# Minibinder variants against a cold shock domain

The binder covers a strand surface of a cold shock domain-containing protein from Gammaproteobacteria, where exposed phenylalanines and an isoleucine are bordered by charged loops and a helical segment.

Target sequence: MPIDKGYINAYIEHKGFGFIRREKGRDVLFTIDVLEDKYDTNNLQLKPEVEFDYETTDKGPRATAVRFVYES

Starting 74-residue minibinder: SPADISVRLVDDRFRITFRGRRYVLDPADAGREQSPLVQLFQQVEDDQWFAIVEGRAFLLIVDGDRVRVEDDNN

Predicted structure:
Amino acid sequence: MPIDKGYINAYIEHKGFGFIRREKGRDVLFTIDVLEDKYDTNNLQLKPEVEFDYETTDKGPRATAVRFVYES
Amino acid sequence: SPADISVRLVDDRFRITFRGRRYVLDPADAGREQSPLVQLFQQVEDDQWFAIVEGRAFLLIVDGDRVRVEDDNN
């Protein structure tokens, strides 16, 4: 199962999806249903760092689970 | 309404005019870094691409050789 990391580059609240930017590779589409449970989506505008599981589709990579990276 | 933006599909590339500037967005480069004024360009469905140009969000819907534009700014 491929795993990668990046940051929330854009979140389109009224459509319920967004995009993760990686240091290498294409942007990764996510929908809000794959975000870590109970995450406050108001904080997505801060471009938080994430780790995510993804699958490759014919339209590009799509996240299947998103976990937020917290400072230690 | 998609006032102030014009989008055409020419040679399999999106030609966008927005706020007096012209952009060429190639589906082959979708999901990669674009110009400094294009923050996002990525396919979301078979016939739809999402773009953020100069901070404004647009859904580009391809219908044959024509492009319908939905302005996602509220």
């Amino acid at each position: 199962m491929p795993i990668d990391k990046g940051y929330i580059n854009a979140y389109i609240e009224h459509k319920g999806f967004g995009f993760i930017r990686r240091e290498k590779g294409r942007d990764v589409l996510f929908t809000i249903d794959v975000l870590e449970d109970k995450y406050d989506t108001n904080n997505l505008q801060l471009k938080p760092e994430v780790e995510f599981d993804y699958e490759t589709t014919d339209k590009g990579p799509r996240a299947t689970a998103v976990r937020f990276v917290y400072e230690s | 309404s998609p006032a102030d933006i014009s989008v055409r599909l020419v040679d399999d590339r999106f030609r966008i005019t927005f706020r007096g500037r012209r952009y060429v967005l190639d589906p082959a480069d979708a999901g990669r870094e674009q110009s400094p004024l294009v923050q996002l360009f990525q396919q979301v469905e078979d016939d739809q691409w999402f773009a953020i140009v100069e901070g404004r969000a647009f859904l580009l819907i391809v219908d044959g050789d024509r492009v319908r534009v939905e302005d996602d700014n509220n």

All structures and binding effects here, however plausible, are computed rather than measured. Replacements are always in the binder, and target residues are labelled as such.

## 1. p.Arg32Gln/p.Ala57Tyr

Loop residue Arg32 lies against the like-charged target Arg26, while Ala57 in strand 6 has no steady partner. Predicted binding is essentially unchanged, so the starting design remains the current lead. Gln32 loses the contact and Tyr57 reaches target Ile12, effects that may be small or may cancel.

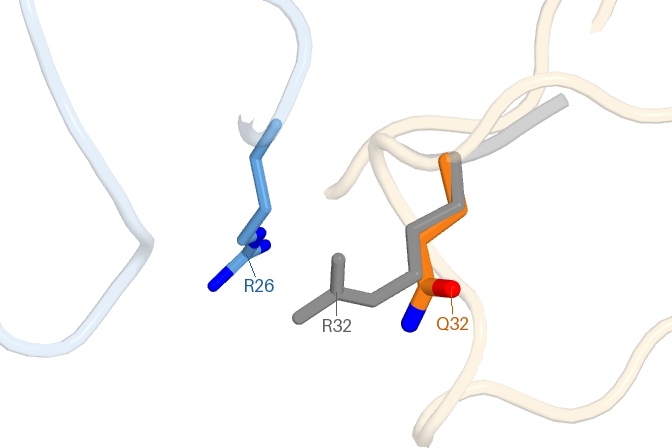
p.Arg32Gln beside target Arg26, with the old side chain gray, the new one orange and the target residue blue. Each close-up shows one of several predicted models, with close polar atoms joined by dashes; the text goes by what most predictions agree on, which may be fewer bonds.

## 2. p.Asp46Glu/p.Leu60Phe/p.Asn74His

Loop residue Asp46 forms a salt bridge with target Lys59 but sits near target Asp58. Leu60 in strand 6 has no steady partner, and terminal Asn74 grazes target His14. The mutant outperforms in silico and becomes the current lead. His74 rests against target His14 and hydrogen-bonds to it, Glu46 loses both the bridge and the like-charge approach, and Phe60 gains no contact. The histidine pairing may explain the gain, though it is not isolated.

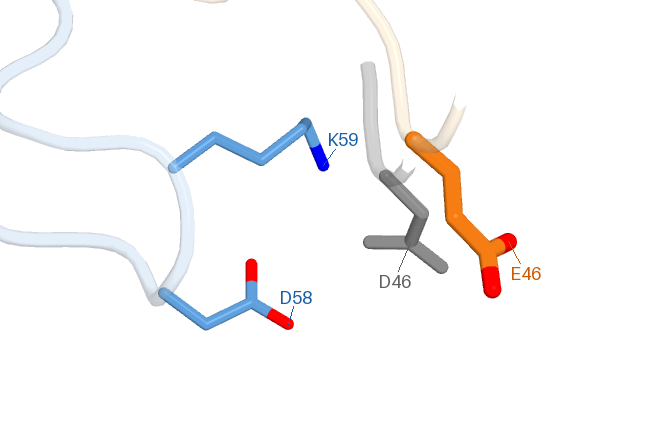
p.Asp46Glu with target Asp58 and Lys59.

## 3. p.Arg32Gln/p.Phe50Leu/p.Asp72Leu

Arg32 meets target Arg26, Phe50 in strand 5 covers target Ile12, Phe17 and Phe19, and loop residue Asp72 hydrogen-bonds to target His14. The predicted loss is large. The binder cannot be placed reliably, perhaps because leucine fills the hydrophobic patch less well than an aromatic ring.

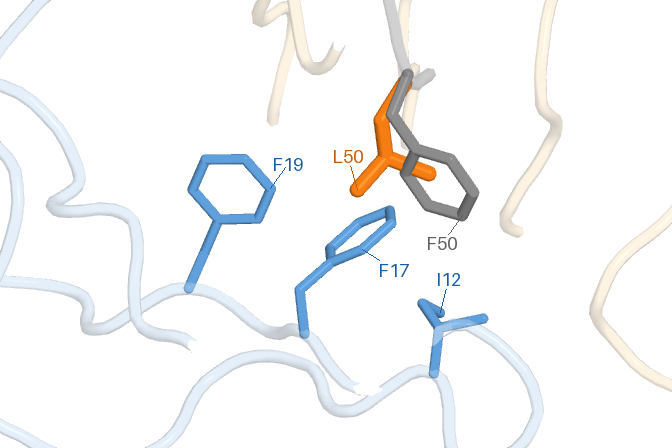
p.Phe50Leu with target Ile12, Phe17 and Phe19.

## 4. p.Leu40Met/p.Phe50Met

Leu40 in strand 4 leans on target Phe19, part of the patch under Phe50. Predicted binding is reduced. The arrangement of the complex becomes uncertain; flexible methionines may keep the hydrophobicity without supplying the shape.

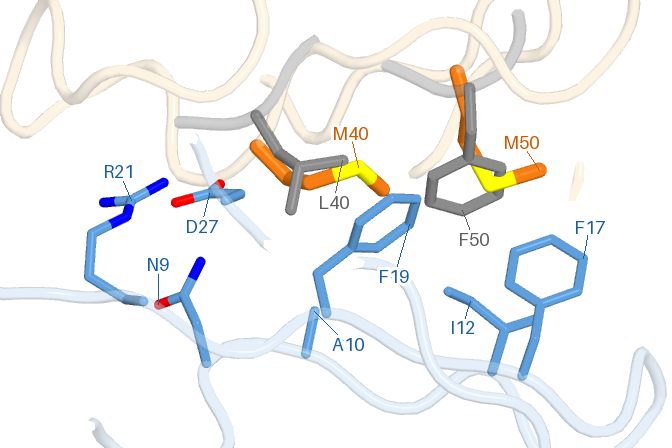
p.Leu40Met/p.Phe50Met around target Ile12, Phe17 and Phe19.

## 5. p.Leu40Gly/p.Leu59Phe

Leu40 contacts target Phe19, and Leu59 in strand 6 brushes target Lys15. This mutant underperforms in silico. No dependable complex emerges, so uncovering target Phe19 and loosening the strand with glycine are only possible causes.

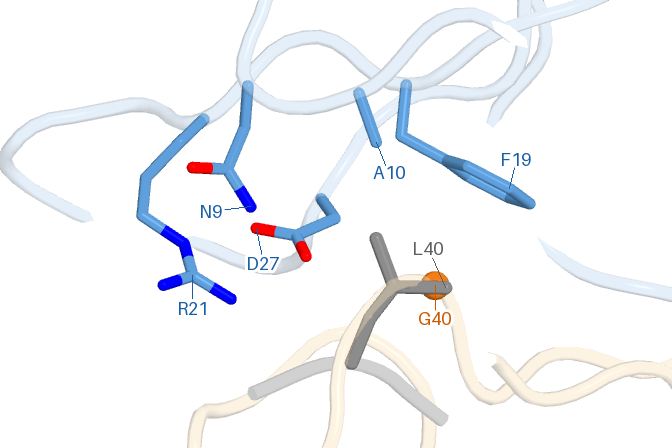
p.Leu40Gly near target Asn9, Phe19 and Arg21.

## 6. p.Leu40Tyr/p.Glu45Asp

Along strand 4, Leu40 sits on target Phe19 and Glu45 just reaches target Lys59. Predicted binding is sharply reduced. Tyrosine may be too bulky or polar here, but the modelled placement is too doubtful to tell.

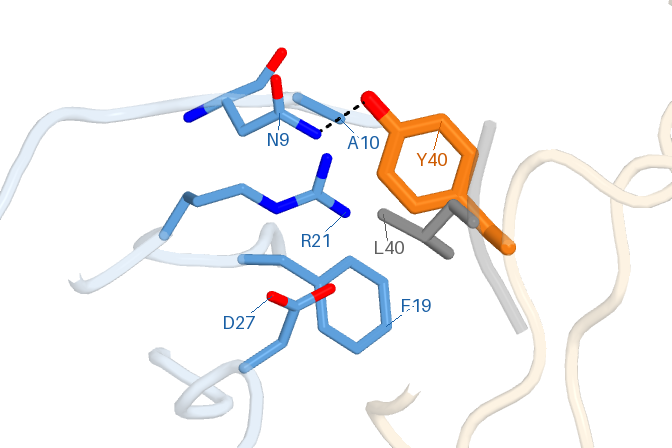
p.Leu40Tyr near target Asn9, Phe19 and Asp27.

## 7. p.Leu40Met/p.Glu70Asp/p.His74Leu

Leu40 touches target Phe19, Glu70 in strand 7 skims target Lys15, and His74 hydrogen-bonds to target His14. The result is a predicted loss.

Met40 adds target Asn9, Asp70 forms a salt bridge with target Lys15, Leu74 meets target Ile12 and His14, and Asn73 gains a backbone hydrogen bond to that histidine. However, positions 72 and 74 lose their hydrogen bonds to it, and Val44 leaves target Phe19. These losses may outweigh the additions.

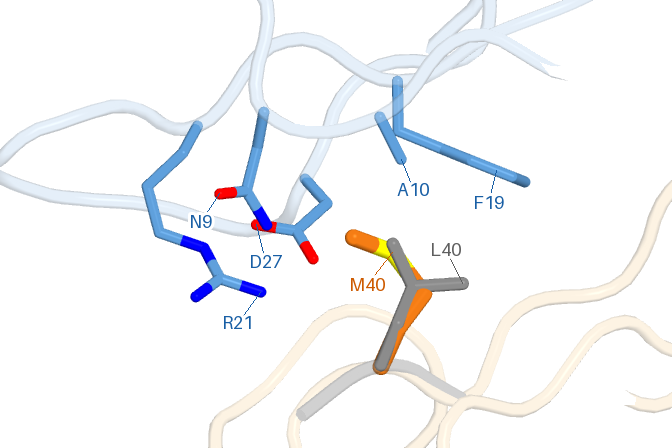
p.Leu40Met near target Asn9 and Phe19.

## 8. p.Val44Trp/p.Asp72Leu/p.His74Leu

Val44 in strand 4 contacts target Phe17 and Phe19, while Asp72 and His74 both hydrogen-bond to target His14. The mutant underperforms the current lead in silico. Trp44 trades target Phe19 for target Leu29, Leu72 makes only glancing contacts, Leu74 has no steady partner, and Arg32 stops resting on target Arg26. An oversized central residue and a looser tail could both contribute.

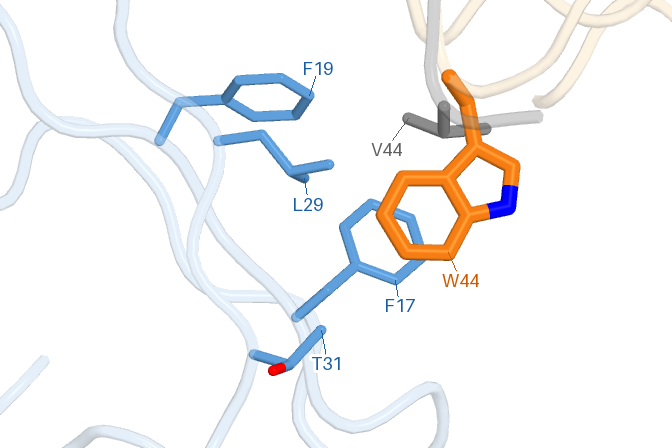
p.Val44Trp with target Phe17, Phe19 and Leu29.

## 9. p.Asp29Asn/p.Asp72Phe

Loop residue Asp29 lightly touches target Arg26, and Asp72 hydrogen-bonds to target His14. Predicted binding is reduced. Both replacements remove negative charge near basic parts of the target, but without a trustworthy structure the cause stays open.

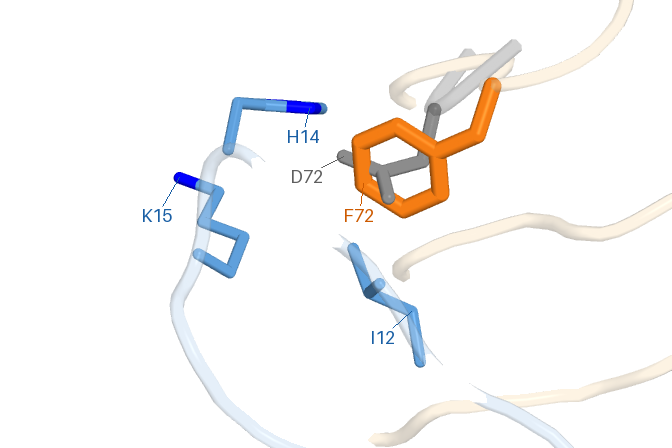
p.Asp72Phe with target Ile12, His14 and Lys15.

## 10. p.Gly31Asn/p.Gln48Glu

Gly31 shares a backbone-to-backbone hydrogen bond with target Asp27, whereas Gln48 in strand 5 has no lasting contact. A predicted loss follows. The binding geometry is unresolved; the loop may need a bend that glycine makes most easily.

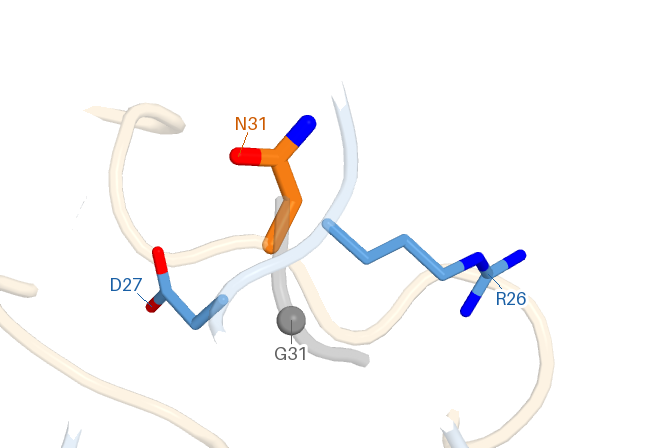
p.Gly31Asn, laid onto the earlier design's pose, with target Arg26 and Asp27.

## 11. p.Phe50Leu/p.His74Asn

Phe50 covers the target's hydrophobic patch, and His74 pairs with target His14. In silico, the mutant underperforms. As with the earlier Phe50 replacements, the binder finds no clear position, which suggests the ring matters, although reverting His74 may also cost something.

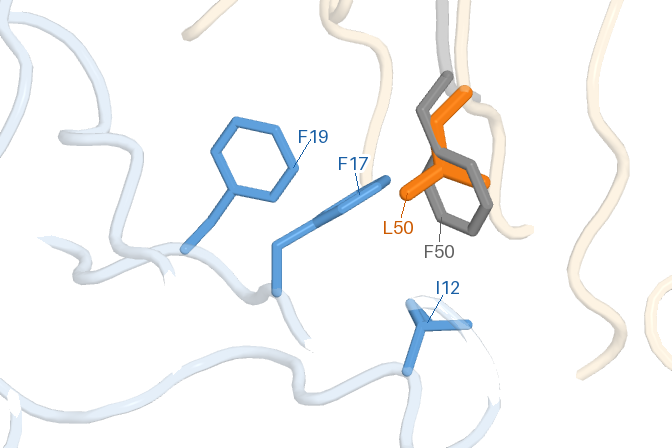
p.Phe50Leu facing target Ile12, Phe17 and Phe19.

## 12. p.Glu33Trp/p.Glu46Tyr

Loop residues Glu33 and Glu46 make marginal contact with target Arg21 and Lys59, respectively. Predicted binding is reduced. No reliable contacts are available to explain it, though the acids may attract these basic residues from a distance.

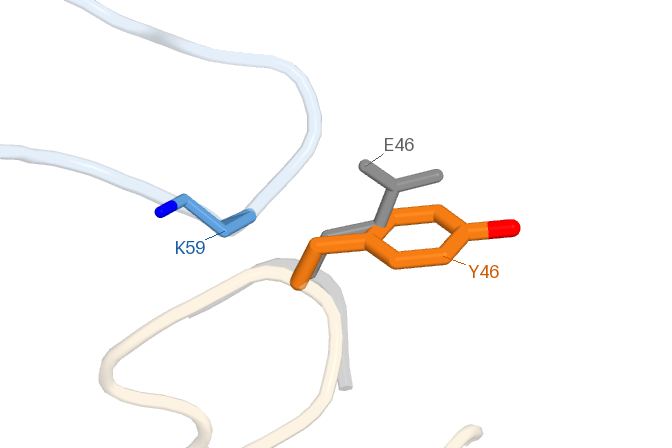
p.Glu46Tyr beside target Lys59.

## 13. p.Ala30Val/p.Phe50Ala

Loop residue Ala30 makes a backbone hydrogen bond to target Arg26, and Phe50 spans target Ile12, Phe17 and Phe19. The pair brings a large predicted loss. The complex is poorly defined, plausibly because alanine leaves the patch largely uncovered.

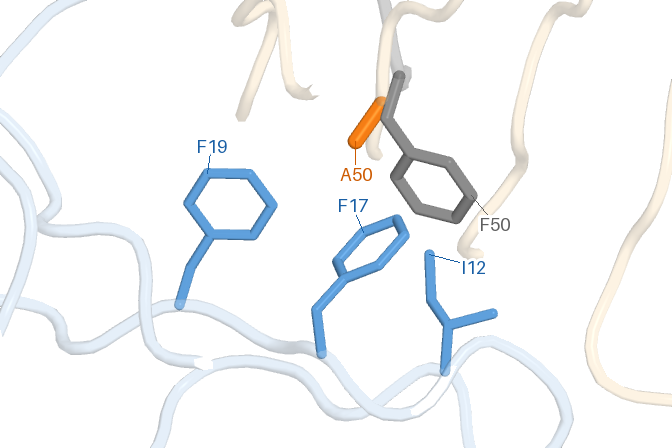
p.Phe50Ala with target Ile12, Phe17 and Phe19.

## 14. p.Arg32Gln/p.Gln43Asp/p.Val44Met

Arg32 touches target Arg26; in strand 4, Gln43 lies along target Lys59 and Val44 meets target Phe17 and Phe19. This combination underperforms in silico. Its placement is uncertain, but this result and the tryptophan mutant both fit a preference for compact valine at position 44.

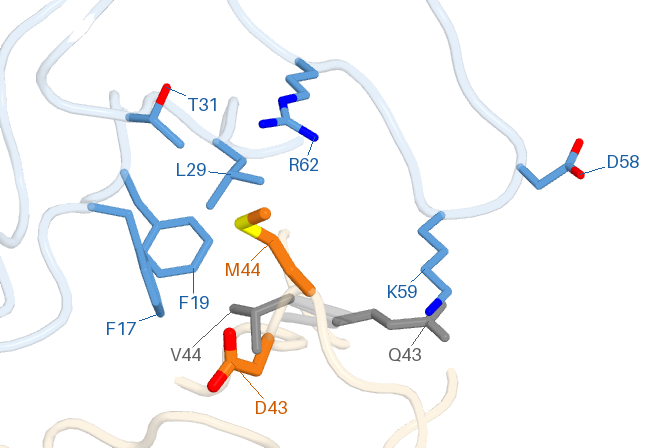
p.Gln43Asp/p.Val44Met near target Phe17, Phe19, Asp58 and Lys59.

## 15. p.Arg32Lys/p.Gln39Ile

Arg32 adjoins target Arg26, and Gln39 in strand 4 makes a backbone hydrogen bond to target Arg21. Predicted binding is reduced. Lysine keeps the positive charge and isoleucine could keep a backbone bond, so with no credible complex the loss is unexplained.

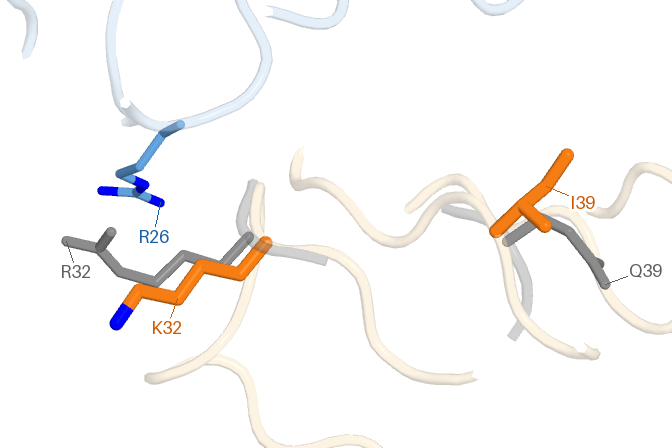
p.Arg32Lys/p.Gln39Ile with target Arg26.

## 16. p.Glu46Asp/p.Asp72Leu

Glu46 grazes target Lys59, and Asp72 hydrogen-bonds to target His14. Predicted binding is improved, and this mutant succeeds mutant 2 as the current lead.

Asp46 restores the salt bridge with target Lys59, and Leu72 settles on target Ile12. Phe50 adds target Ala10, while Leu40 and Gln42 press against target Asp27. Ala28 and Gly31 lose their backbone bonds, and Arg32 leaves target Arg26. The bridge and wider hydrophobic cover probably help. Leu72 also appears in mutants 3 and 8, whose losses may therefore stem from its companion replacements.

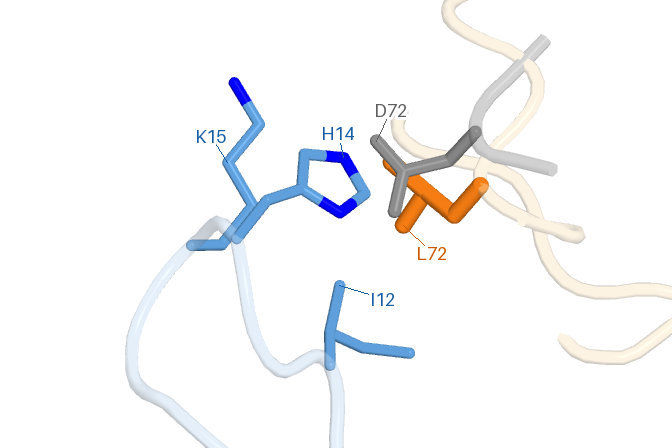
p.Asp72Leu with target Ile12, His14 and Lys15.

## 17. p.Arg32Gln/p.Gln42Gly

Arg32 now has no steady partner. Gln42 in strand 4 touches target Phe19 and Asp27 and hydrogen-bonds to the latter's backbone. The predicted gain is large, and both replacements are kept.

Gln32 lies against target Arg26, Ala28 and Ala30 make backbone hydrogen bonds to that arginine, and Gly31 regains its bond with target Asp27. Gly42 only skims target Phe19, and Leu40 leaves target Asp27. Removing a side chain and a like charge may let the loop settle. Since Gln32 brings no gain in mutants 1, 3 or 14, any benefit from it seems to depend on context.

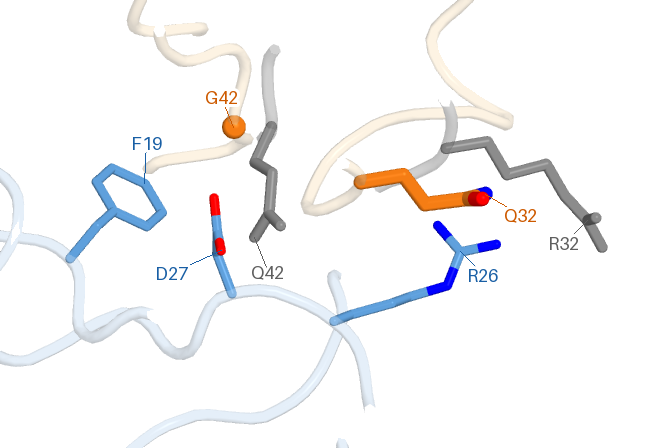
p.Arg32Gln/p.Gln42Gly with target Phe19, Arg26 and Asp27.

## The final design

Mutant 17 is the best overall and far outperforms the starting design in silico, with a confidently modelled interface. It carries p.Arg32Gln/p.Gln42Gly/p.Leu60Phe/p.Asp72Leu/p.Asn74His.

Final sequence: SPADISVRLVDDRFRITFRGRRYVLDPADAGQEQSPLVQLFGQVEDDQWFAIVEGRAFLFIVDGDRVRVEDLNH

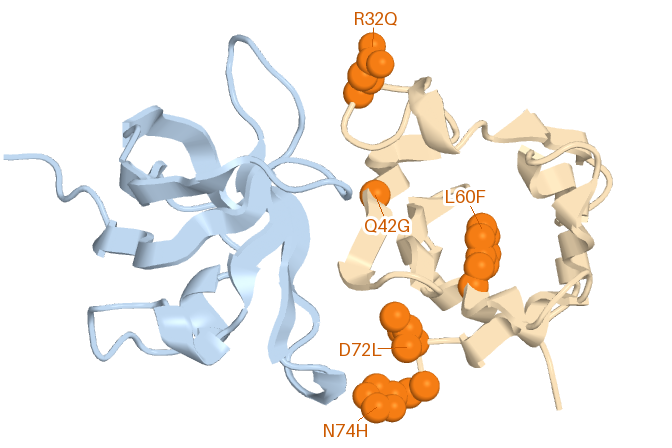
The final complex, with the target pale blue, the binder pale orange and side chains that differ from the start as orange spheres.

## What this target wants

Every mutant combines replacements, so individual preferences are inferences. The predictions favor a closely fitted hydrophobic centre: aromatic Phe50 over target Ala10, Ile12, Phe17 and Phe19, flanked by aliphatic Leu40 and compact Val44, with Leu72 extending the cover to target Ile12 and His14.

At the rim, they favor acids opposite lysines, with Asp46 facing target Lys59 and Glu70 facing target Lys15. Target Arg26 and Asp27 are held through the backbone of Ala28, Ala30 and Gly31, accompanied by neutral Gln32 and minimal Gly42. Phe60 and His74 are retained, though neither is among the final steady contacts.

The predictions argue against replacing the Phe50 ring, enlarging Val44, swapping Leu40 for glycine, methionine or tyrosine, giving up Gly31, or exchanging rim acids for aromatic residues.